# Nanobody design against a bacterial polymerase nucleotidyl transferase domain-containing protein

Target sequence: MEKARIELPKDKIADFCKKWKVQEFALFGSVLRDDFMPESDVDVLVDFEPDARRSLLDIGTMVDDLQKIFGREVDLLTRKAVEQSRNYIRRKEILSSIEVVYVA

Starting nanobody, numbered sequentially along the chain: QVQLVESGGGLVQAGGSLRLSCTASGYTGDISRNAWYRQAPGKERELVAAINIYGVTFYADSVKGRFTISRDNTKNTVSLQMDSLKPEDTAVYYCNARRRIFLTGEKEDFWGQGTQVTVSS

The predicted pose of the binder on its target:
Amino acid sequence: MEKARIELPKDKIADFCKKWKVQEFALFGSVLRDDFMPESDVDVLVDFEPDARRSLLDIGTMVDDLQKIFGREVDLLTRKAVEQSRNYIRRKEILSSIEVVYVA
Amino acid sequence: QVQLVESGGGLVQAGGSLRLSCTASGYTGDISRNAWYRQAPGKERELVAAINIYGVTFYADSVKGRFTISRDNTKNTVSLQMDSLKPEDTAVYYCNARRRIFLTGEKEDFWGQGTQVTVSS
């Protein structure tokens, strides 16, 4: 049923998304596969509400928040960065291979 | 094409301190994360500490409060300050640099040759 290889603290994820104006929160990468390891990081894709503004300092704080929530390293990507990538084949692969955890 | 060289290992008494250093050369522009790992005899390699491009750190529970990872981008150097050392910290310590192959979740790891840390009681 669920693809994620870790327990998902959905209430904490929802609180995070409300705090940071995230309208969609998804997982991707090895956390969704059988090759996920005890030391593997959790790859997270976020899409912000249209009126959200963020600094690089905010992104660092978001990563720190998520690492506390998941208890492991977190690698954070934004949908804007993915969509602005010049490698459209890779962009399509990420966007087709995610597990959505929260929608505002 | 990334080469990593560790230094700073050695023998130290329990309760002492060491500072490991790792200098990167070659093409480093796409490195998204640096880390230190360690491997004790008969055990699997384990993550000790990591630092990302935003300066956010992560530590193994066994070293929290005793070890500090830092990065100097102008010198392409990553350091691990190890305080209050215990015999259980005895291991070969490896410097790691990680490149994200953008958009796939795939990652490329580069490793140093390792430096021995021995903590005697």
């Amino acid at each position: 049923m669920e693809k994620a290889r870790i327990e998902l603290p959905k209430d904490k994820i929802a609180d995070f998304c409300k705090k940071w104006k995230v309208q969609e929160f998804a997982l991707f990468g090895s956390v969704l596969r059988d090759d996920f390891m005890p030391e593997s990081d959790v790859d997270v894709l976020v899409d912000f509400e249209p009126d959200a503004r963020r600094s690089l300092l905010d992104i660092g704080t978001m990563v720190d928040d998520l690492q506390k929530i998941f208890g492991r390293e977190v690698d954070l990507l934004t949908r804007k960065a993915v969509e602005q990538s010049r490698n459209y084949i890779r962009r399509k692969e990420i966007l087709s291979s995610i597990e959505v955890v929260y929608v505002a | 094409q990334v080469q990593l060289v560790e230094s700073g290992g050695g023998l130290v008494q329990a309760g002492g301190s060491l500072r490991l250093s790792c200098t990167a050369s070659g093409y480093t522009g796409d490195i998204s994360r640096n880390a230190w790992y360690r491997q004790a005899p008969g055990k699997e390699r384990e993550l000790v500490a990591a630092i990302n491009i935003y300066g956010v750190t992560f530590y193994a529970d066994s070293v929290k409060g005793r070890f500090t990872i830092s990065r100097d981008n102008t010198k392409n150097t990553v350091s691990l300050q190890m305080d209050s050392l215990k015999p259980e910290d005895t291991a070969v310590y490896y410097c790691n640099a990680r490149r994200r192959i953008f958009l796939t979740g795939e990652k490329e790891d580069f490793w140093g040759q390792g430096t021995q840390v021995t903590v005697s009681s």

All structures and all gains or losses in binding are computed predictions, with no measurement to confirm them.

## CDR2 and CDR3 contacts

Design 1 makes the changes F58N+R100K+T104E in the starting nanobody. F58 in CDR2 lies against target G71, R72 and E73. In CDR3, R100 forms salt bridges with target D43 and D75, and T104 rests on target R90. Predicted affinity decreases sharply, and the model finds no reliable placement for the binder. Losing the aromatic ring or arginine's broad charged group could be responsible, but the changes cannot be separated.

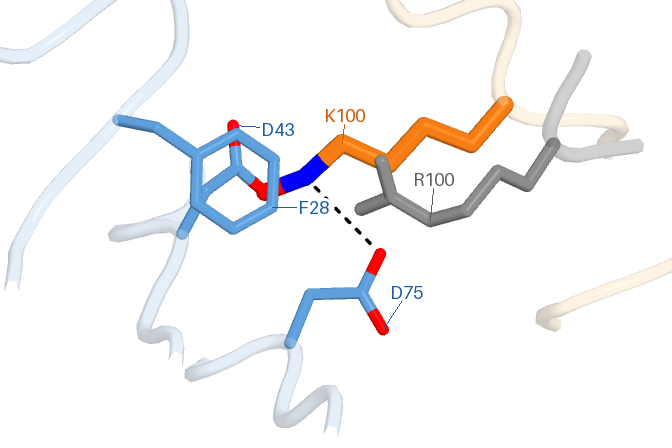
R100K near target F28, D43 and D75, with the old side chain in gray, the new one in orange and target residues in blue. Only one of the repeated predictions is pictured each time, with dashes for its possible hydrogen bonds; the text goes by what most predictions agree on, which may be fewer bonds.

Design 2 changes only V56T, in CDR2, where the valine sits against G60, V63 and D64 of a target helix. It scores above the starting nanobody and becomes the parent sequence, on which further changes are made. T56 keeps the contacts with V63 and D64 and hydrogen-bonds to the backbone of G60. Elsewhere, binder Y54 gains target L56 and binder R100 gains target F28, while binder F58 leaves target G71. Threonine is close to valine in shape, so it probably adds a polar anchor without disturbing the fit.

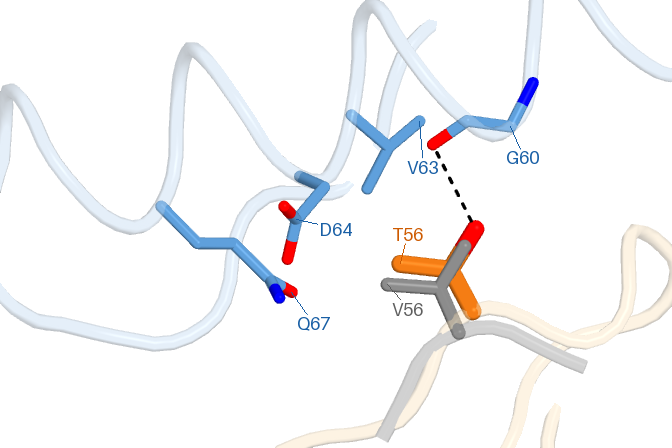
V56T beside target G60, V63, D64 and Q67.

Design 3 reworks CDR3 with F102L+L103A+G105L. In the parent sequence, F102 leans on target R90, L103 only grazes it, and G105 has no consistent partner. Predicted affinity increases, and this design becomes the parent sequence. L102 now meets target L77, both L102 and A103 make backbone hydrogen bonds with target R90, and L105 lies against target F28 and R90. A salt bridge from binder K107 to target D75 is lost. Redistributing the loop's bulk seems to let it cover a nonpolar patch, although no single change can take the credit.

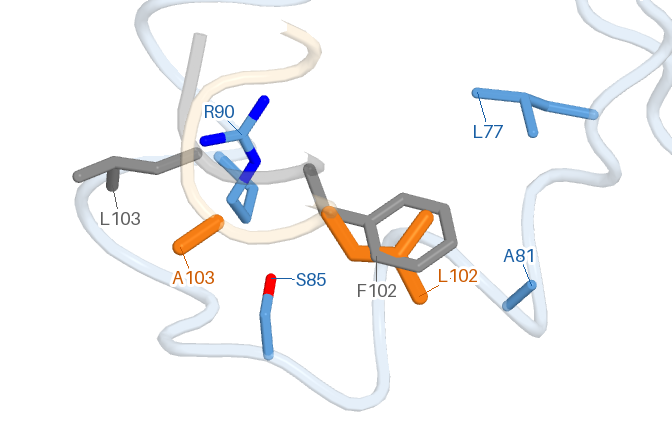
L103A and F102L near target L77, A81, S85 and R90, with the old binder laid onto the new pose.

## CDR3 and the neighbouring CDR2 residues

Design 4 carries F58L+R98D+L105I. Binder F58 touches target Q67, R72 and E73 in the parent sequence, R98 pairs with target D41, and L105 covers target F28 and R90. The design is far less likely to bind, by the model, and has no trustworthy bound structure. R98D is a natural suspect because it puts a negative charge where a positive one faced an aspartate, though the other changes may contribute.

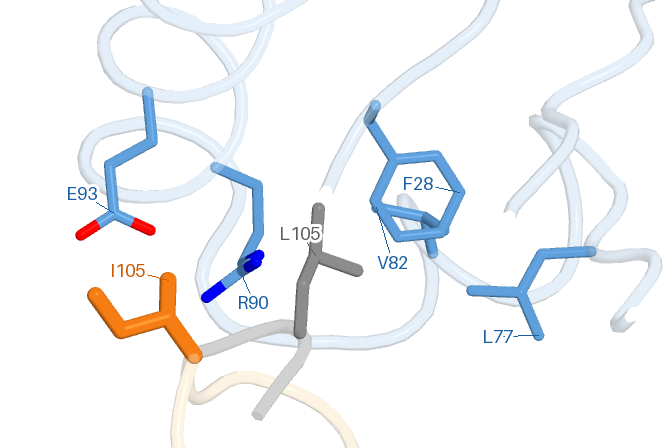
L105I near target F28, L77, V82, R90 and E93, with the variant laid onto the earlier design's pose.

Design 5 combines F58L+L102I+K107S. Besides the ring against target Q67, R72 and E73, this replaces the leucine on target L77 and the lysine that bridges to target D41 and D43. It ranks far worse than the parent sequence, with its position on the target left uncertain. Serine cannot replace lysine's charge, and the other changes reshape nonpolar contacts, so several losses may add up.

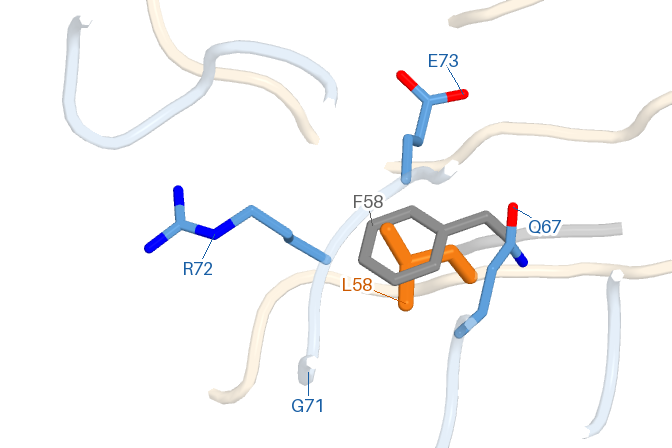
F58L beside target Q67, G71, R72 and E73.

In design 6 the changes are N52S+R100K+L102A. Binder N52 just brushes target V63. R100 lies against target F28 and L77 while pairing with target D43 and D75, and L102 also touches L77. The design underperforms in silico by a wide margin and yields no dependable complex. Lysine keeps the charge but lacks the flat guanidinium group that can span neighbouring carboxylates. This may matter, but R100K is again mixed with other changes.

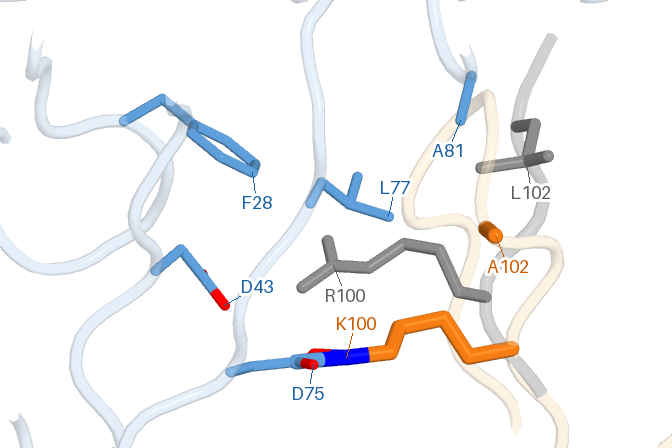
R100K and L102A among target F28, D43, D75, L77 and A81.

Design 7 introduces N52V+Y54R+L105Q. Binder N52 is marginal to the interface, whereas Y54 covers target L56, I59 and G60, and L105 contacts target F28 and R90. It scores far below the parent sequence, and the model cannot settle on a binding mode. Placing charged or polar groups on two largely nonpolar patches is a plausible cause.

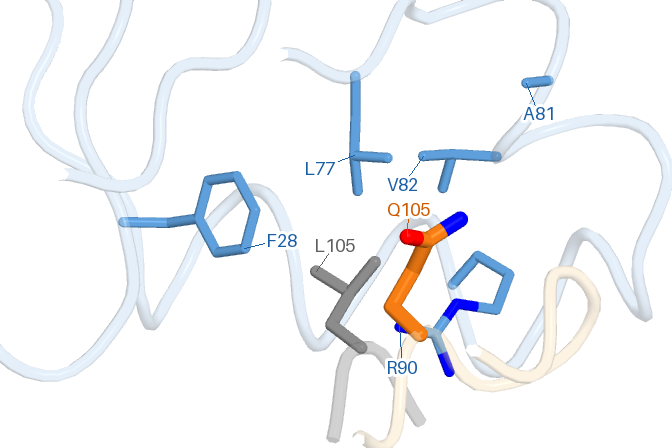
L105Q near target F28, L77, A81, V82 and R90, with the variant laid onto the earlier design's pose.

## CDR2 along the target helix and strand

Design 8, F58W, enlarges the binder ring that rests on target Q67, R72 and E73. Predicted affinity is essentially unchanged, and the parent sequence keeps F58. Tryptophan holds the same contacts and also reaches target G71. The site appears to have room for a larger aromatic without rewarding it.

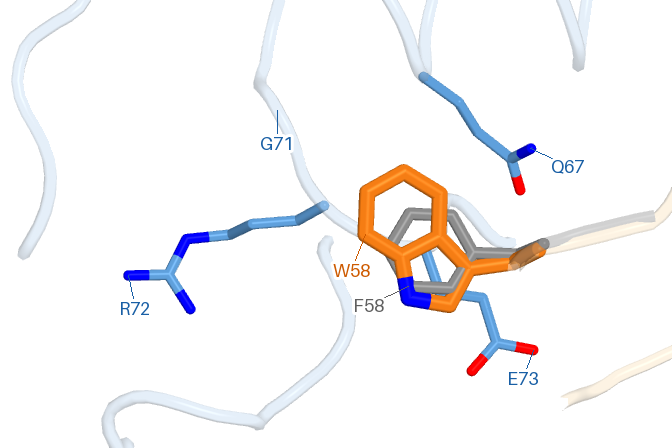
F58W against target Q67, G71, R72 and E73.

Design 9 makes R33L+T56S+R98S. Binder R33, in CDR1, forms a salt bridge with target E73, and R98 forms one with target D41. T56 hydrogen-bonds to target G60 and touches V63 and D64. Predicted affinity decreases steeply, with no credible docking left to inspect. Serine retains the hydroxyl at position 56, so removing both arginines from their acidic partners seems the likelier cause, though the lost methyl could also count.

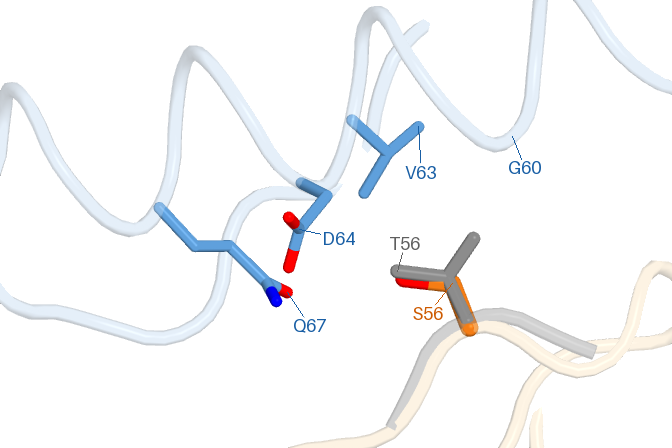
T56S near target G60, V63, D64 and Q67, with the variant laid onto the earlier design's pose.

Design 10 applies Y54L+T56W+L102G. Binder Y54 and T56 both lie along the target helix around G60, and L102 contacts target L77 and R90. It ranks much worse, and its bound orientation is unresolved. Tryptophan may be too large for a position so near the helix backbone, while glycine removes a nonpolar contact and could loosen CDR3.

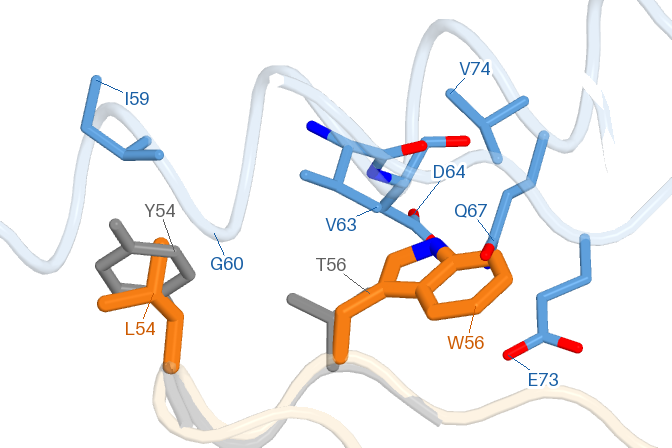
T56W and Y54L near target I59, G60, V63, D64 and Q67, with the variant laid onto the earlier design's pose.

Design 11 is the single change T56I, at the binder residue whose hydroxyl reaches the backbone of target G60. It scores below the parent sequence. Isoleucine still contacts target G60, V63 and D64, but cannot make the hydrogen bond. Since threonine also outperforms valine in silico, the hydroxyl appears more useful here than added nonpolar surface.

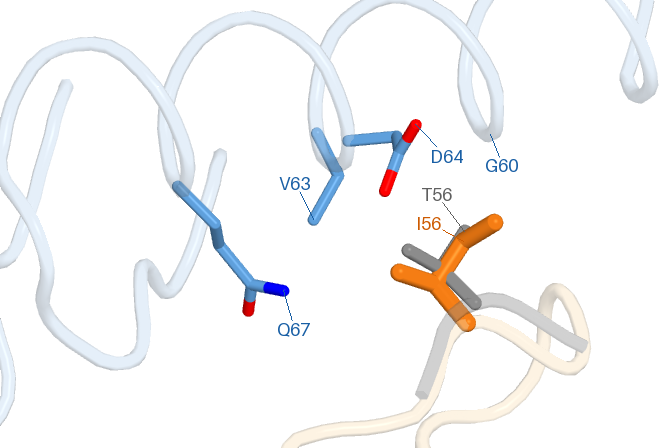
T56I against target G60, V63, D64 and Q67.

## The CDR3 tip and the target's E73 strand

Design 12, L105N, replaces the binder leucine lying on target F28 and R90. Predicted affinity decreases. Asparagine still touches F28 and reaches target I94, but loses R90. Binder A103 picks up side-on contact with R90, and binder R100 and K107 gain contacts with target D75, yet these do not compensate. A polar amide is probably a poorer partner than leucine for this mostly nonpolar surface.

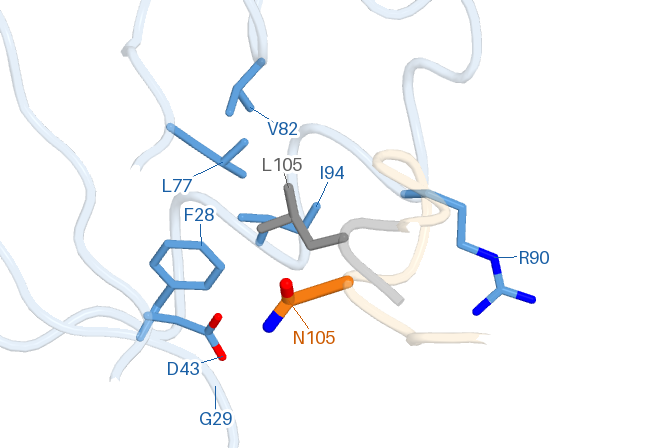
L105N among target F28, L77, V82, R90 and I94.

Design 13 makes L102E, where the binder leucine touches target L77 and shares a backbone hydrogen bond with target R90. It ranks about level with the parent sequence and is not carried forward. E102 makes a backbone hydrogen bond with target R91 instead, and binder L105 shifts from target F28 to L77. The loop seems able to rearrange and keep L77 covered, so leucine at 102 looks dispensable.

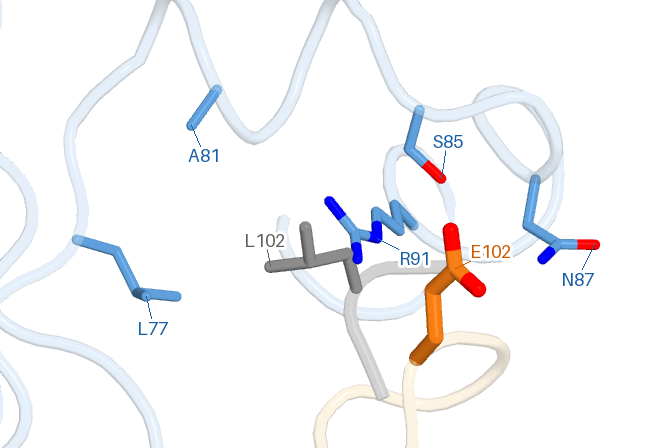
L102E near target L77, A81, S85, N87 and R91.

Design 14 joins R33K+F58G+L102E. Binder R33 pairs with target E73, F58 lies over that same residue as well as Q67 and R72, and L102 touches target L77. By the model it is much less likely to bind, and no clear arrangement of the complex emerges. Because L102E alone is neutral, suspicion falls on the two changes around E73, or on their combination with it.

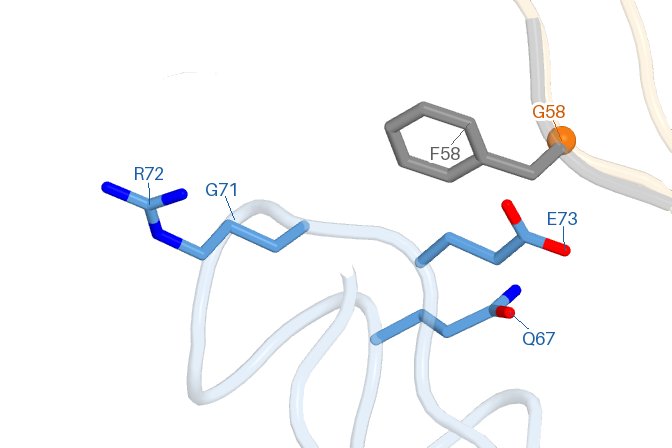
F58G near target Q67, G71, R72 and E73, with the variant laid onto the earlier design's pose.

## CDR2 and the flanks of CDR3

Design 15 carries T57L+F58Y+R98K. Binder T57 makes a backbone hydrogen bond with target Q67, F58 rests on target Q67, R72 and E73, and R98 bridges to target D41. The design heavily underperforms the parent sequence in silico and cannot be placed with any certainty. The ring and the positive charge both survive, so finer details of shape may matter, but there are no contacts to explain the result.

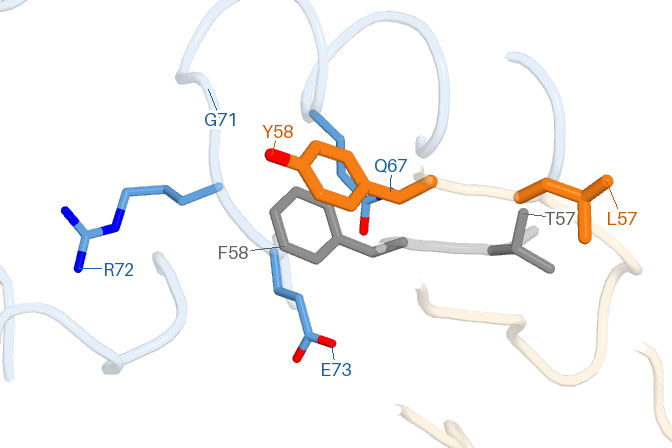
F58Y and T57L beside target Q67, G71, R72 and E73.

Design 16 changes T56N+T57I+T104F. Binder T56 and T57 hydrogen-bond with target G60 and Q67 respectively, while T104 only skims target R90 and E93. Predicted affinity decreases greatly. N56 keeps the bond to G60 but loses target D64, and I57 retains only a faint contact with Q67. Binder Y54 leaves target L56, and binder F58 leaves target Q67 and E73. In CDR3, F104 engages target N87, A103 makes backbone hydrogen bonds with target S85 and R86, and L105 meets S85. These new contacts apparently fail to offset the loosened CDR2, and the G60 bond alone is not enough.

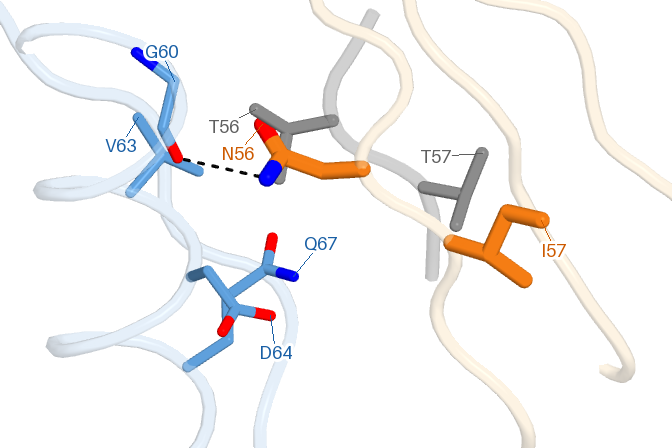
T56N and T57I along target G60, V63, D64 and Q67.

Design 17 isolates F58Y, adding a hydroxyl to the binder ring on target Q67, R72 and E73. It ranks worse than the parent sequence. Tyrosine keeps R72 and E73 but loses Q67. As the larger tryptophan is tolerated, the hydroxyl's polarity or position is a likelier problem than size alone. This change may account for part of the decline in design 15.

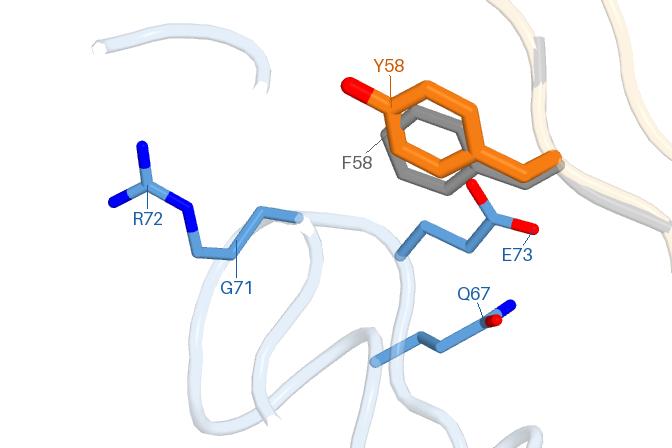
F58Y against target Q67, G71, R72 and E73.

Design 18 combines Y54F+A103L+L105G. Binder Y54 covers target L56, I59 and G60, A103 has a backbone hydrogen bond with target R90, and L105 lies on target F28 and R90. It scores well below the parent sequence, and the predicted complex is too uncertain to read. Two of the changes undo part of design 3, which fits a preference for bulk at 105 over 103, although the missing tyrosine hydroxyl could also contribute.

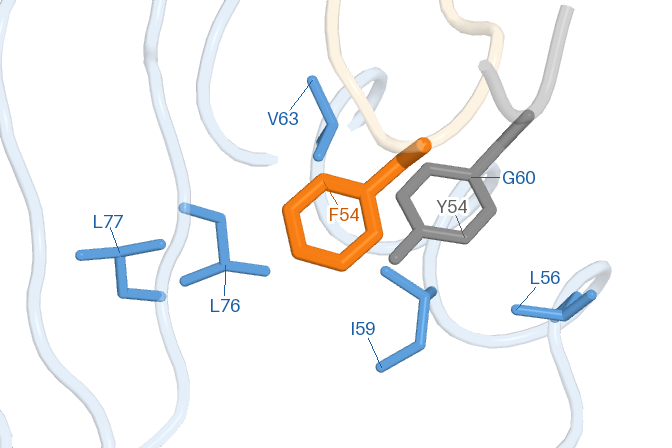
Y54F near target L56, I59, G60, V63, L76 and L77.

Design 19 makes E108Y, at a CDR3 residue with no lasting hold on the target. Predicted affinity stays about the same, and the parent sequence is retained. The tyrosine finds no regular partner either, which suggests that this position lies outside the interface.

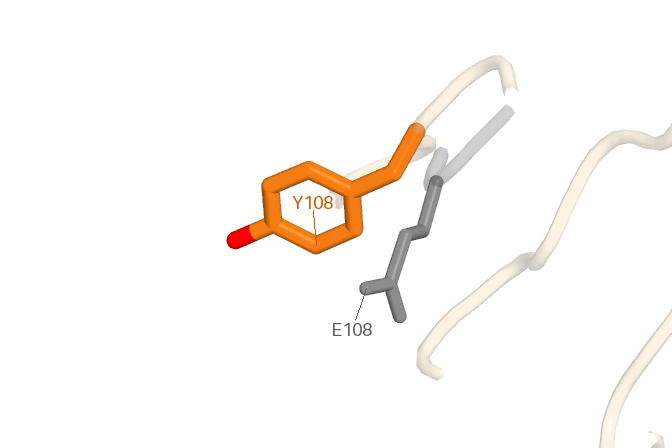
E108Y, with no target residue close enough to be drawn.

## The whole interface

The best design overall is design 3, which carries V56T+F102L+L103A+G105L relative to the start. It ranks far better than the starting nanobody, though the model is only moderately confident of its interface.

Final sequence: QVQLVESGGGLVQAGGSLRLSCTASGYTGDISRNAWYRQAPGKERELVAAINIYGTTFYADSVKGRFTISRDNTKNTVSLQMDSLKPEDTAVYYCNARRRILATLEKEDFWGQGTQVTVSS

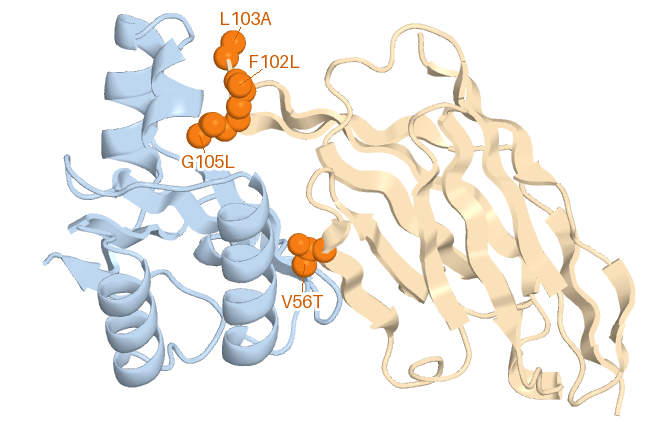
The final complex, with the target in pale blue, the binder in pale orange and the side chains that differ from the start as orange spheres.

## What the predictions favor against this target

The clearest preferences come from single changes. At binder position 56, the predictions favor threonine, which fits against the target helix and hydrogen-bonds to the G60 backbone, over nonpolar valine or isoleucine. Position 58 suits phenylalanine or tryptophan against target Q67, R72 and E73, while tyrosine is best avoided. At position 105, leucine on target F28 and R90 is favored over polar asparagine. Positions 102 and 108 are more permissive, accepting glutamate and tyrosine respectively without predicted gain.

The modelled interface also pairs positive side chains with the target's acids: binder R33 with E73, R98 with D41, R100 with D43 and D75, and K107 with D41 and D43. Binder Y54 covers the nonpolar helix surface, and T57 and A103 make backbone hydrogen bonds with target Q67 and R90. Every design that alters these residues in the final sequence, or R100 in the starting one, ranks far worse, but always alongside other changes, so their individual weights are unknown. Binder framework residue E44 sits near the like-charged target E39, a possible repulsion that remains untested.

Overall, the predictions favor keeping the basic residues, a small hydroxyl-bearing side chain at 56, an aromatic without a hydroxyl at 58 and leucine at 105, and avoiding replacement of several of these contacts at once.